Client: How does a binder grip a helical surface where a few greasy side chains lie among many acidic and basic ones? That is the problem at this site on histone H1 from Cyanidiaceae, and I have a nanobody design to start from.

Target sequence, possibly a single domain: MVGNNTEAGMAKFLELKAAFEDVYEDTTKFFEKGNKAAAVRARKKLLRLREIAQEMRVLIQQTKAQLEQEHKTARTSGGGGGLGADNQVSMGE

Starting nanobody: QVQLVESGGGLVQAGGSLRLSCTASGYPVSRMVMAWYRQAPGKERELVAAIFKSGITEYADSVKGRFTISRDNTKNTVSLQMDSLKPEDTAVYYCNALVRNPRSGRFEDFWGQGTQVTVSS

The two are predicted to dock like this:
């Protein structure tokens, strides 16, 4: 049983990698070739990268809390008889 | 507006192979992050494979070594070659495009309709 946010977390991770590739491109144009417009774009993309990273941190924290709550509910319910509880599995890092 | 159409799904015996194809319109696949997701009944949709603008690829651990994502910029398509198929690969497979909105800087997702892959024992 994987947490409710597995798809959202992996999708956000793809955004993070995509944002890094966009920044890498403009950073290279500026530091290696002196393209001044790339500096402006790189700084804006770095701000967005920081925002995406923070969103990822929030998703991880929320998913961890949900998994911990599911573990507590499964232990409590298991003593009285299960009502369809599934085993928990997390595949994401 | 990006539109995605999947094809190539079907029924295959375990150990067999299938090749899924996703044709994009409205934007070049070379400028998007293209991905395949899958969803089995009663399960959350999961990332299977992705190919980034640079050509770097990522795979779910469960498919590494068996599945290969590739991109054809001339045909504006992304493909998923699926080898050594297992019954647990049975799912609806979805093509996804992730595109950065240049105005807001935020990423937008576009999804295909899905194609069924069924792997029999």
């Amino acid at each position: 049983m994987v947490g409710n946010n597995t798809e959202a977390g992996m999708a956000k991770f793809l955004e993070l990698k995509a944002a890094f590739e966009d920044v890498y491109e403009d950073t290279t144009k500026f530091f290696e070739k002196g393209n001044k417009a790339a500096a402006v774009r790189a700084r804006k993309k770095l701000l967005r990268l920081r925002e995406i990273a923070q969103e990822m941190r929030v998703l991880i924290q929320q998913t961890k809390a949900q998994l911990e709550q599911e573990h507590k509910t499964a232990r409590t319910s298991g003593g009285g008889g299960g009502l369809g509880a599934d085993n928990q599995v997390s595949m994401g890092e | 507006q990006v539109q995605l159409v999947e094809s190539g799904g079907g029924l295959v015996q375990a150990g067999g192979s299938l090749r899924l194809s996703c044709t994009a319109s409205g934007y070049p696949v070379s400028r998007m992050v293209m991905a395949w997701y899958r969803q089995a009944p009663g399960k959350e949709r999961e990332l299977v494979a992705a190919i980034f603008k640079s050509g770097i690829t990522e795979y779910a651990d469960s498919v590494k070594g068996r599945f290969t994502i590739s991109r054809d910029n001339t045909k504006n398509t992304v493909s998923l070659q699926m080898d050594s198929l297992k019954p647990e690969d049975t799912a609806v497979y979805y093509c996804n495009a992730l595109v950065r909105n240049p105005r807001s800087g935020r990423f937008e997702d576009f999804w295909g309709q899905g194609t069924q892959v069924t792997v029999s024992s």

Consultant: It has to cover the nonpolar patch while accommodating the charges around it. The structures and outcomes here are all computational predictions, unconfirmed by experiment. Residues are numbered sequentially along each chain, not by an antibody scheme. Every mutation is in the binder, and each candidate is compared with the parent sequence, the best design so far.

Client: What does F52Y/G105W do?

Consultant: It comes out far behind in the prediction. In the parent sequence, CDR2's F52 lies across target L14, K17, A18 and E21, while CDR3's G105 just grazes target R48. An added hydroxyl or a bulky indole could crowd these spots, but the candidate has no reliable pose to show which.

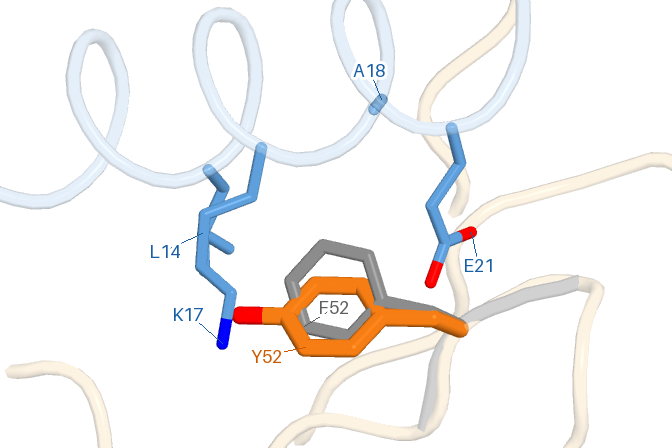
F52Y is laid onto the earlier pose beside target L14, K17, A18 and E21, with the old side chain gray, the new one orange and target residues blue. Throughout, dashed lines are the polar contacts of just the one model drawn; the text goes by what most predictions agree on, which may be fewer bonds.

Client: And A50Y/I56M, both in CDR2?

Consultant: Predicted binding is sharply reduced, with no dependable pose. A50 sits against target L14, and I56 only brushes target K17 and E21. Tyrosine may not fit where a methyl group did, though methionine could share the blame.

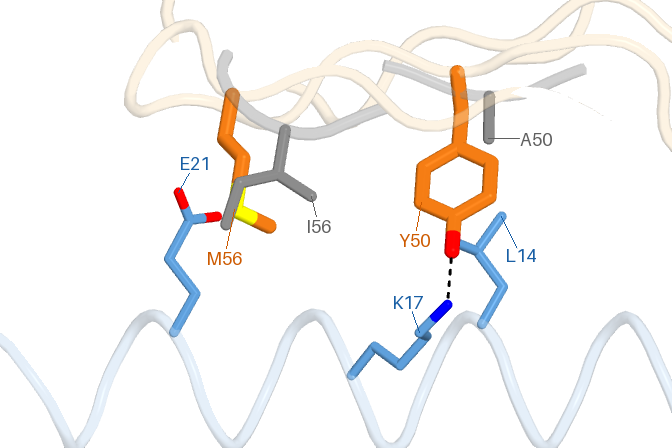
A50Y/I56M is shown with target L14, K17 and E21.

Client: How about L98F/F107L in CDR3?

Consultant: The calculation strongly disfavors it and cannot place it with confidence. L98 normally meets target L14 and E15, and F107 covers target E15, A18, A19 and I52. The swap keeps both positions hydrophobic, so shape probably matters as well as greasiness.

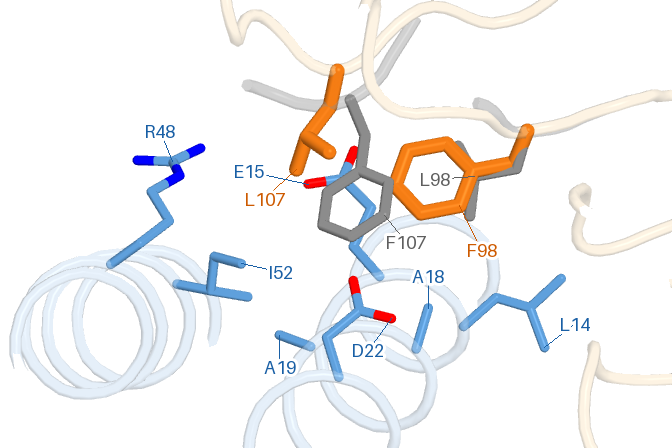
L98F/F107L is laid onto the earlier pose near target L14, E15, A18, A19 and I52.

Client: What about F52Y/R106P?

Consultant: This is expected to be a much weaker binder, and its pose is uncertain. CDR3's R106 forms a salt bridge with target E55 and rests against the like-charged target R48. Proline removes that charge and constrains the loop, while the ring at 52 again gains a hydroxyl. Either could be costly.

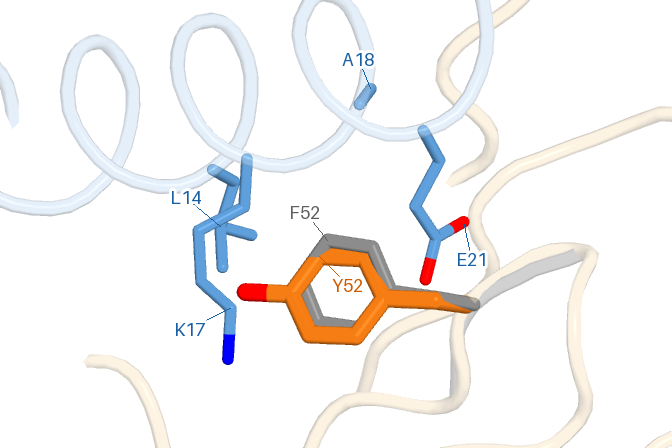
F52Y is overlaid on the earlier pose with target L14, K17, A18 and E21.

Client: How does A35L/S54N fare?

Consultant: It falls well behind in the prediction. CDR1's A35 lightly touches target L14, and CDR2's S54 hydrogen-bonds to target E21. No trustworthy pose emerges, so I can only suggest that leucine needs too much room or that asparagine holds its donor at the wrong distance.

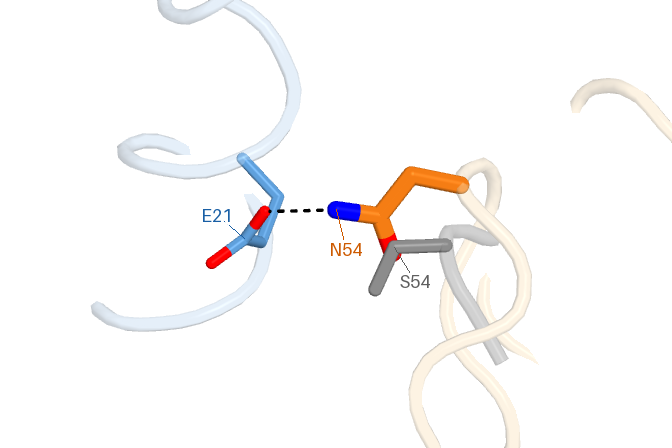
S54N is shown beside target E21.

Client: And F52L/L98H?

Consultant: Predicted binding drops steeply, leaving no settled pose. Both original side chains help cover target L14. Leucine at 52 offers less surface than phenylalanine, and histidine at 98 is more polar than leucine, so the patch may be poorly covered.

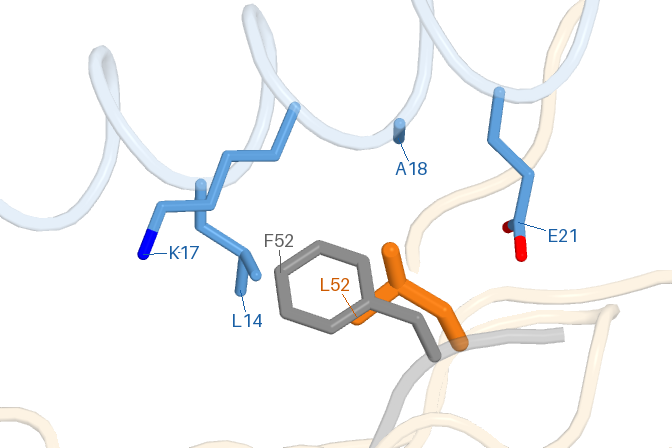
F52L is shown with target L14, K17, A18 and E21.

Client: What happens with A50P/F52L?

Consultant: It is heavily disfavored by the calculation, and its placement is unclear. These CDR2 residues both contact target L14 in the parent sequence. Besides the loss of the ring at 52, proline removes a backbone NH and may distort the strand leading into the loop.

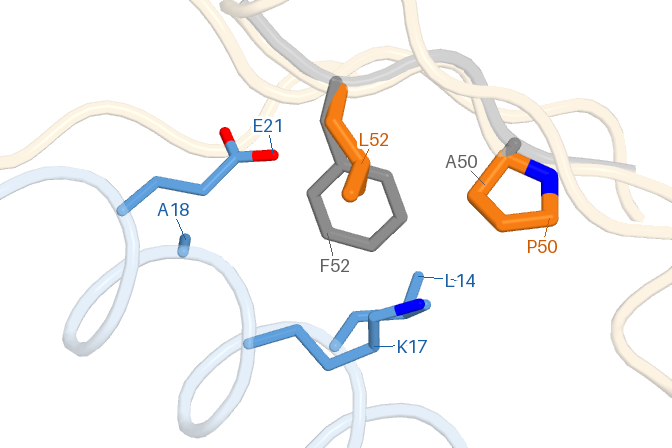
A50P/F52L is laid onto the earlier pose by target L14, K17, A18 and E21.

Client: What of K53H/F107R?

Consultant: A far weaker binder is expected, with no convincing pose. CDR2's K53 forms a salt bridge with target D22, which a mostly neutral histidine would struggle to keep. Arginine at 107 might suit nearby acids, but seems a poor cover for target A18, A19 and I52.

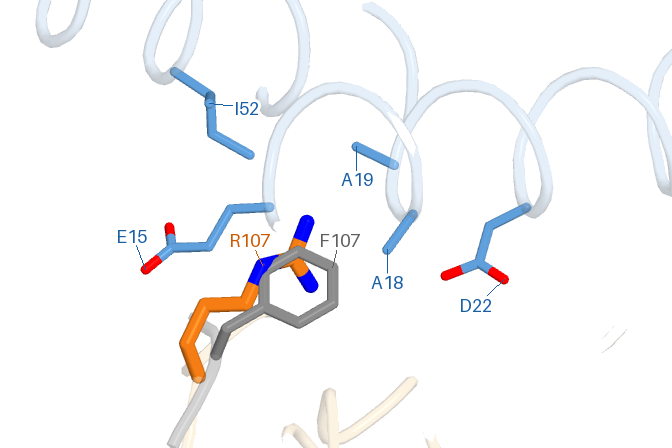
F107R is laid onto the earlier pose among target E15, A18, A19, D22 and I52.

Client: And P102S/F107Y in CDR3?

Consultant: Predicted binding is improved, so this becomes the parent sequence. Y107 keeps the ring's contacts with target E15, A18, A19 and I52 and adds a hydrogen bond to target D22. Tyrosine plausibly suits a nonpolar patch with an acid at its edge. Position 102 has no steady contact before or after, but serine could affect the loop, so the credit cannot be assigned.

There are apparent costs too. Binder L98 loses contact with target L14, binder R106 gives up its packing on target R48 and its bridge to target E55, and binder R100 moves near the like-charged target K45.

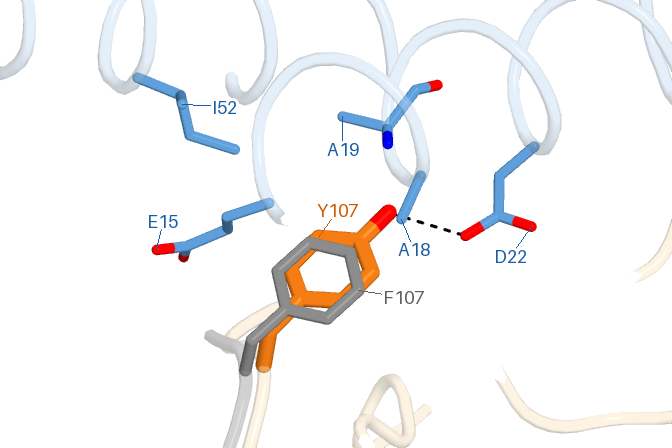
F107Y is shown with target E15, A18, A19, D22 and I52.

Client: From that parent, what does F52L/R106Y give?

Consultant: It comes out a long way behind in the prediction and lacks a reliable pose. R106 now merely sits near target R48, so tyrosine might have eased a repulsion. Any such benefit is hidden, perhaps because leucine cannot replace F52's broad contact along the target helix.

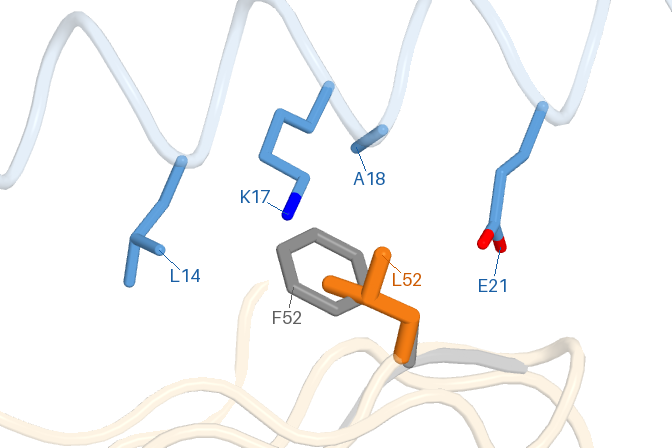
F52L is overlaid on the earlier pose beside target L14, K17, A18 and E21.

Client: And F52E/E58R in CDR2?

Consultant: The calculation disfavors it by a wide margin and finds no firm pose. In the parent arrangement, glutamate at 52 would face target L14 and the acidic target E21. Arginine at 58 would turn E58's salt bridge with target K17 into a meeting of positive charges. Both look like mismatches.

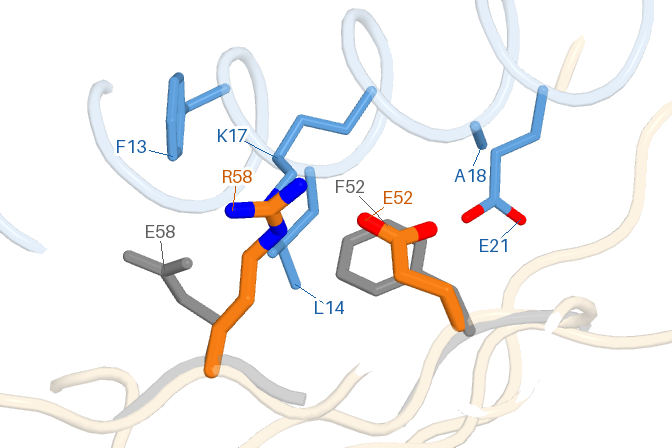
F52E/E58R is laid onto the earlier pose near target L14, K17, A18 and E21.

Client: How does K53S/R100S do?

Consultant: Predicted binding is greatly reduced, and the pose shifts. K53 had a salt bridge to target D22 and a backbone hydrogen bond to target E21, while CDR3's R100 leaned on target K45 despite their like charges. Neither serine keeps a steady contact. Binder L98 also leaves target E15, Y107 loses its bond to target D22, and R106 moves away from target R48. Serine is probably too short to replace either long side chain.

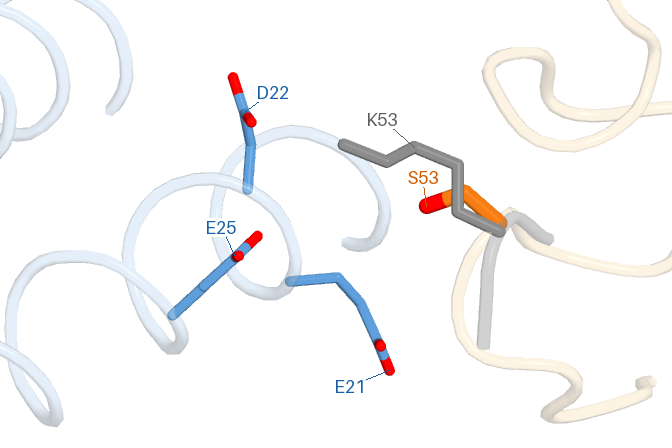
K53S is shown with target E21, D22 and E25.

Client: What about V33L/F52S?

Consultant: That is expected to be a much weaker binder, with an unresolved pose. CDR1's V33 only skims target A18. A larger leucine there might crowd the helix, and serine at 52 would give up most of the surface that covers target L14 and A18.

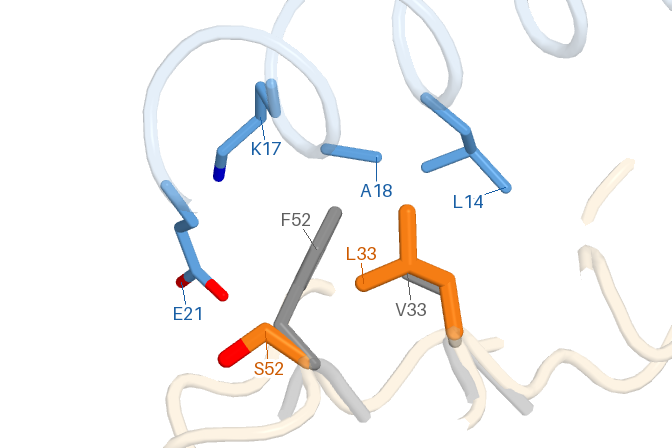
V33L/F52S is laid onto the earlier pose with target L14, K17, A18 and E21.

Client: And G105S/Y107I?

Consultant: It lands far behind in the prediction, without a credible pose. Isoleucine has neither Y107's flat ring nor its hydroxyl for target D22. Serine at 105, near target R48, may also restrict a bend that glycine allows.

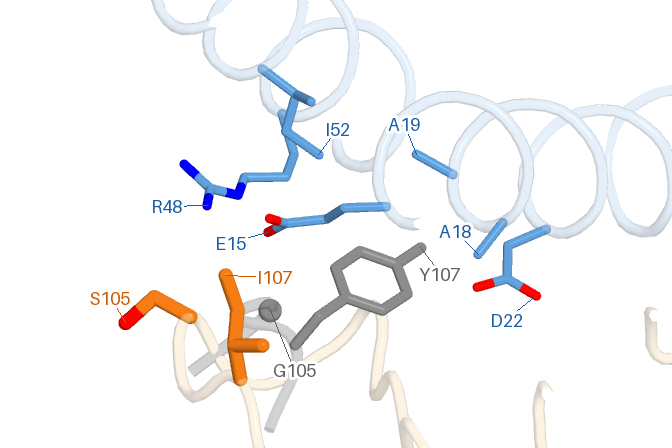
G105S/Y107I is laid onto the earlier pose near target E15, A18, A19, D22, R48 and I52.

Client: What does F52N/S54Y do?

Consultant: Predicted binding is much reduced, and the pose is undetermined. Asparagine puts a small polar group where F52 covered nonpolar surface. Tyrosine at 54 retains a hydroxyl, but probably holds it too far out to reproduce serine's bond to target E21.

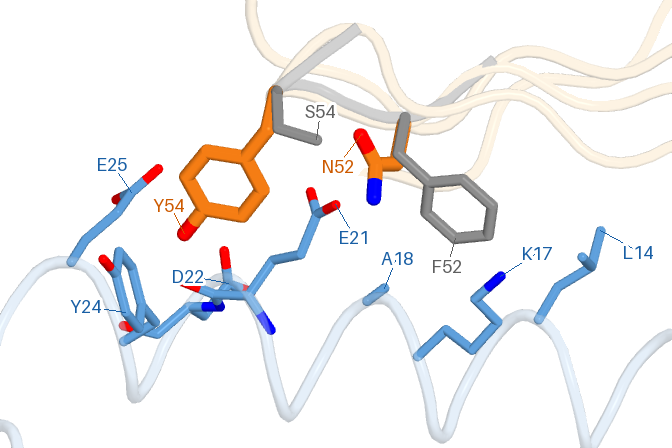
F52N/S54Y is laid onto the earlier pose by target L14, K17, A18 and E21.

Client: How about R100Y/D109S in CDR3?

Consultant: It is favored by the calculation and becomes the new parent sequence. Y100 still rests on target K45, now without the like-charge pairing. An aromatic ring can lie along a lysine's carbon chain, which would fit with tyrosine faring better here than serine did. Position 109 has no steady contact on either side of the change, although D109 was near the acidic target E15 in the starting design, so removing its charge could contribute. Elsewhere, binder S102 gains a backbone hydrogen bond to target K44, and K53 loses its backbone bond to target E21.

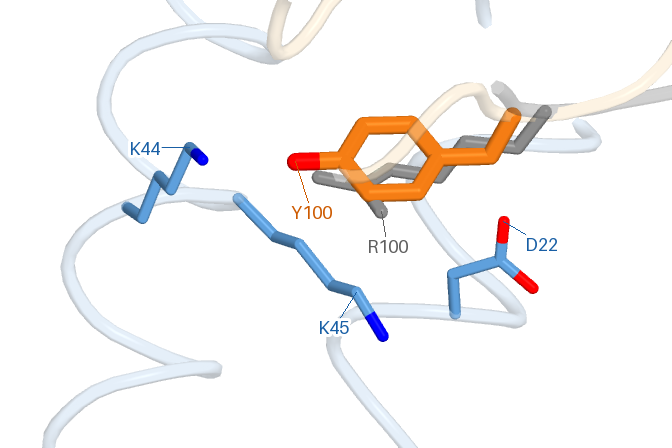
R100Y is shown with target D22, K44 and K45.

Client: And L98W/S102P on that parent?

Consultant: The prediction puts it far behind, and the contacts do not explain why. W98 touches target E15 as leucine did, and P102 keeps the backbone bond to target K44. Binder V33 and E58 even gain packing on target A18 and K17 respectively, and K53 recovers its bond to target E21. Strain from the larger ring or the stiffer loop is only a guess.

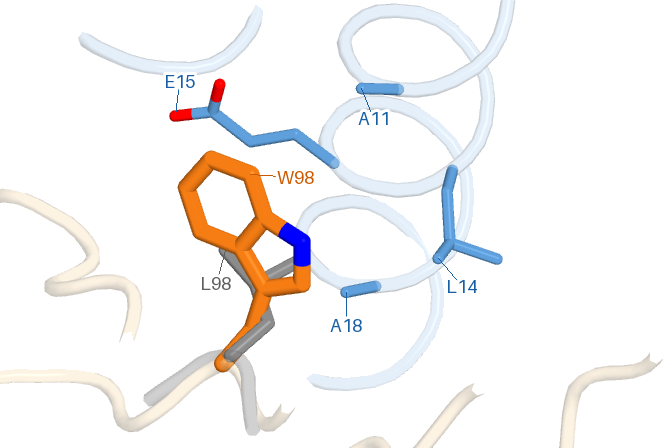
L98W is shown with target A11, L14, E15 and A18.

Client: Which design is best overall?

Consultant: The one carrying R100Y/P102S/F107Y/D109S. It is expected to be a much stronger binder than the start, though its modelled interface is only moderately confident.

Final nanobody: QVQLVESGGGLVQAGGSLRLSCTASGYPVSRMVMAWYRQAPGKERELVAAIFKSGITEYADSVKGRFTISRDNTKNTVSLQMDSLKPEDTAVYYCNALVYNSRSGRYESFWGQGTQVTVSS

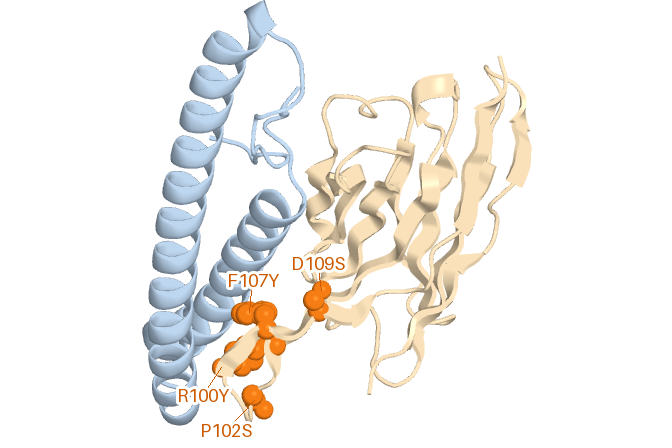
The final complex has the target in pale blue, the binder in pale orange and the side chains that differ from the start as orange spheres.

Client: So what does this target want from a binder?

Consultant: The predictions favor nonpolar cover over its helical patch, with matched polar groups around the edge. On the binder, that means F52 across target L14 and A18, supported by framework L47 and a small A50. It also means Y107 over target A19 and I52, hydrogen-bonded to target D22 and the backbone of A19, with L98 against target E15.

Around the edge, they favor K53 for target D22 and E25, S54 for target E21, E58 for target K17, and a neutral aromatic at 100 beside target K45. Framework Y37 and R45, never varied, meet target E7.

They disfavor the candidates that replace F52, remove the ring at 107, put a ring at 98, enlarge A50 or break the salt bridges at 53 and 58. Because the mutations always come in pairs, these are patterns across candidates, and no single substitution is isolated.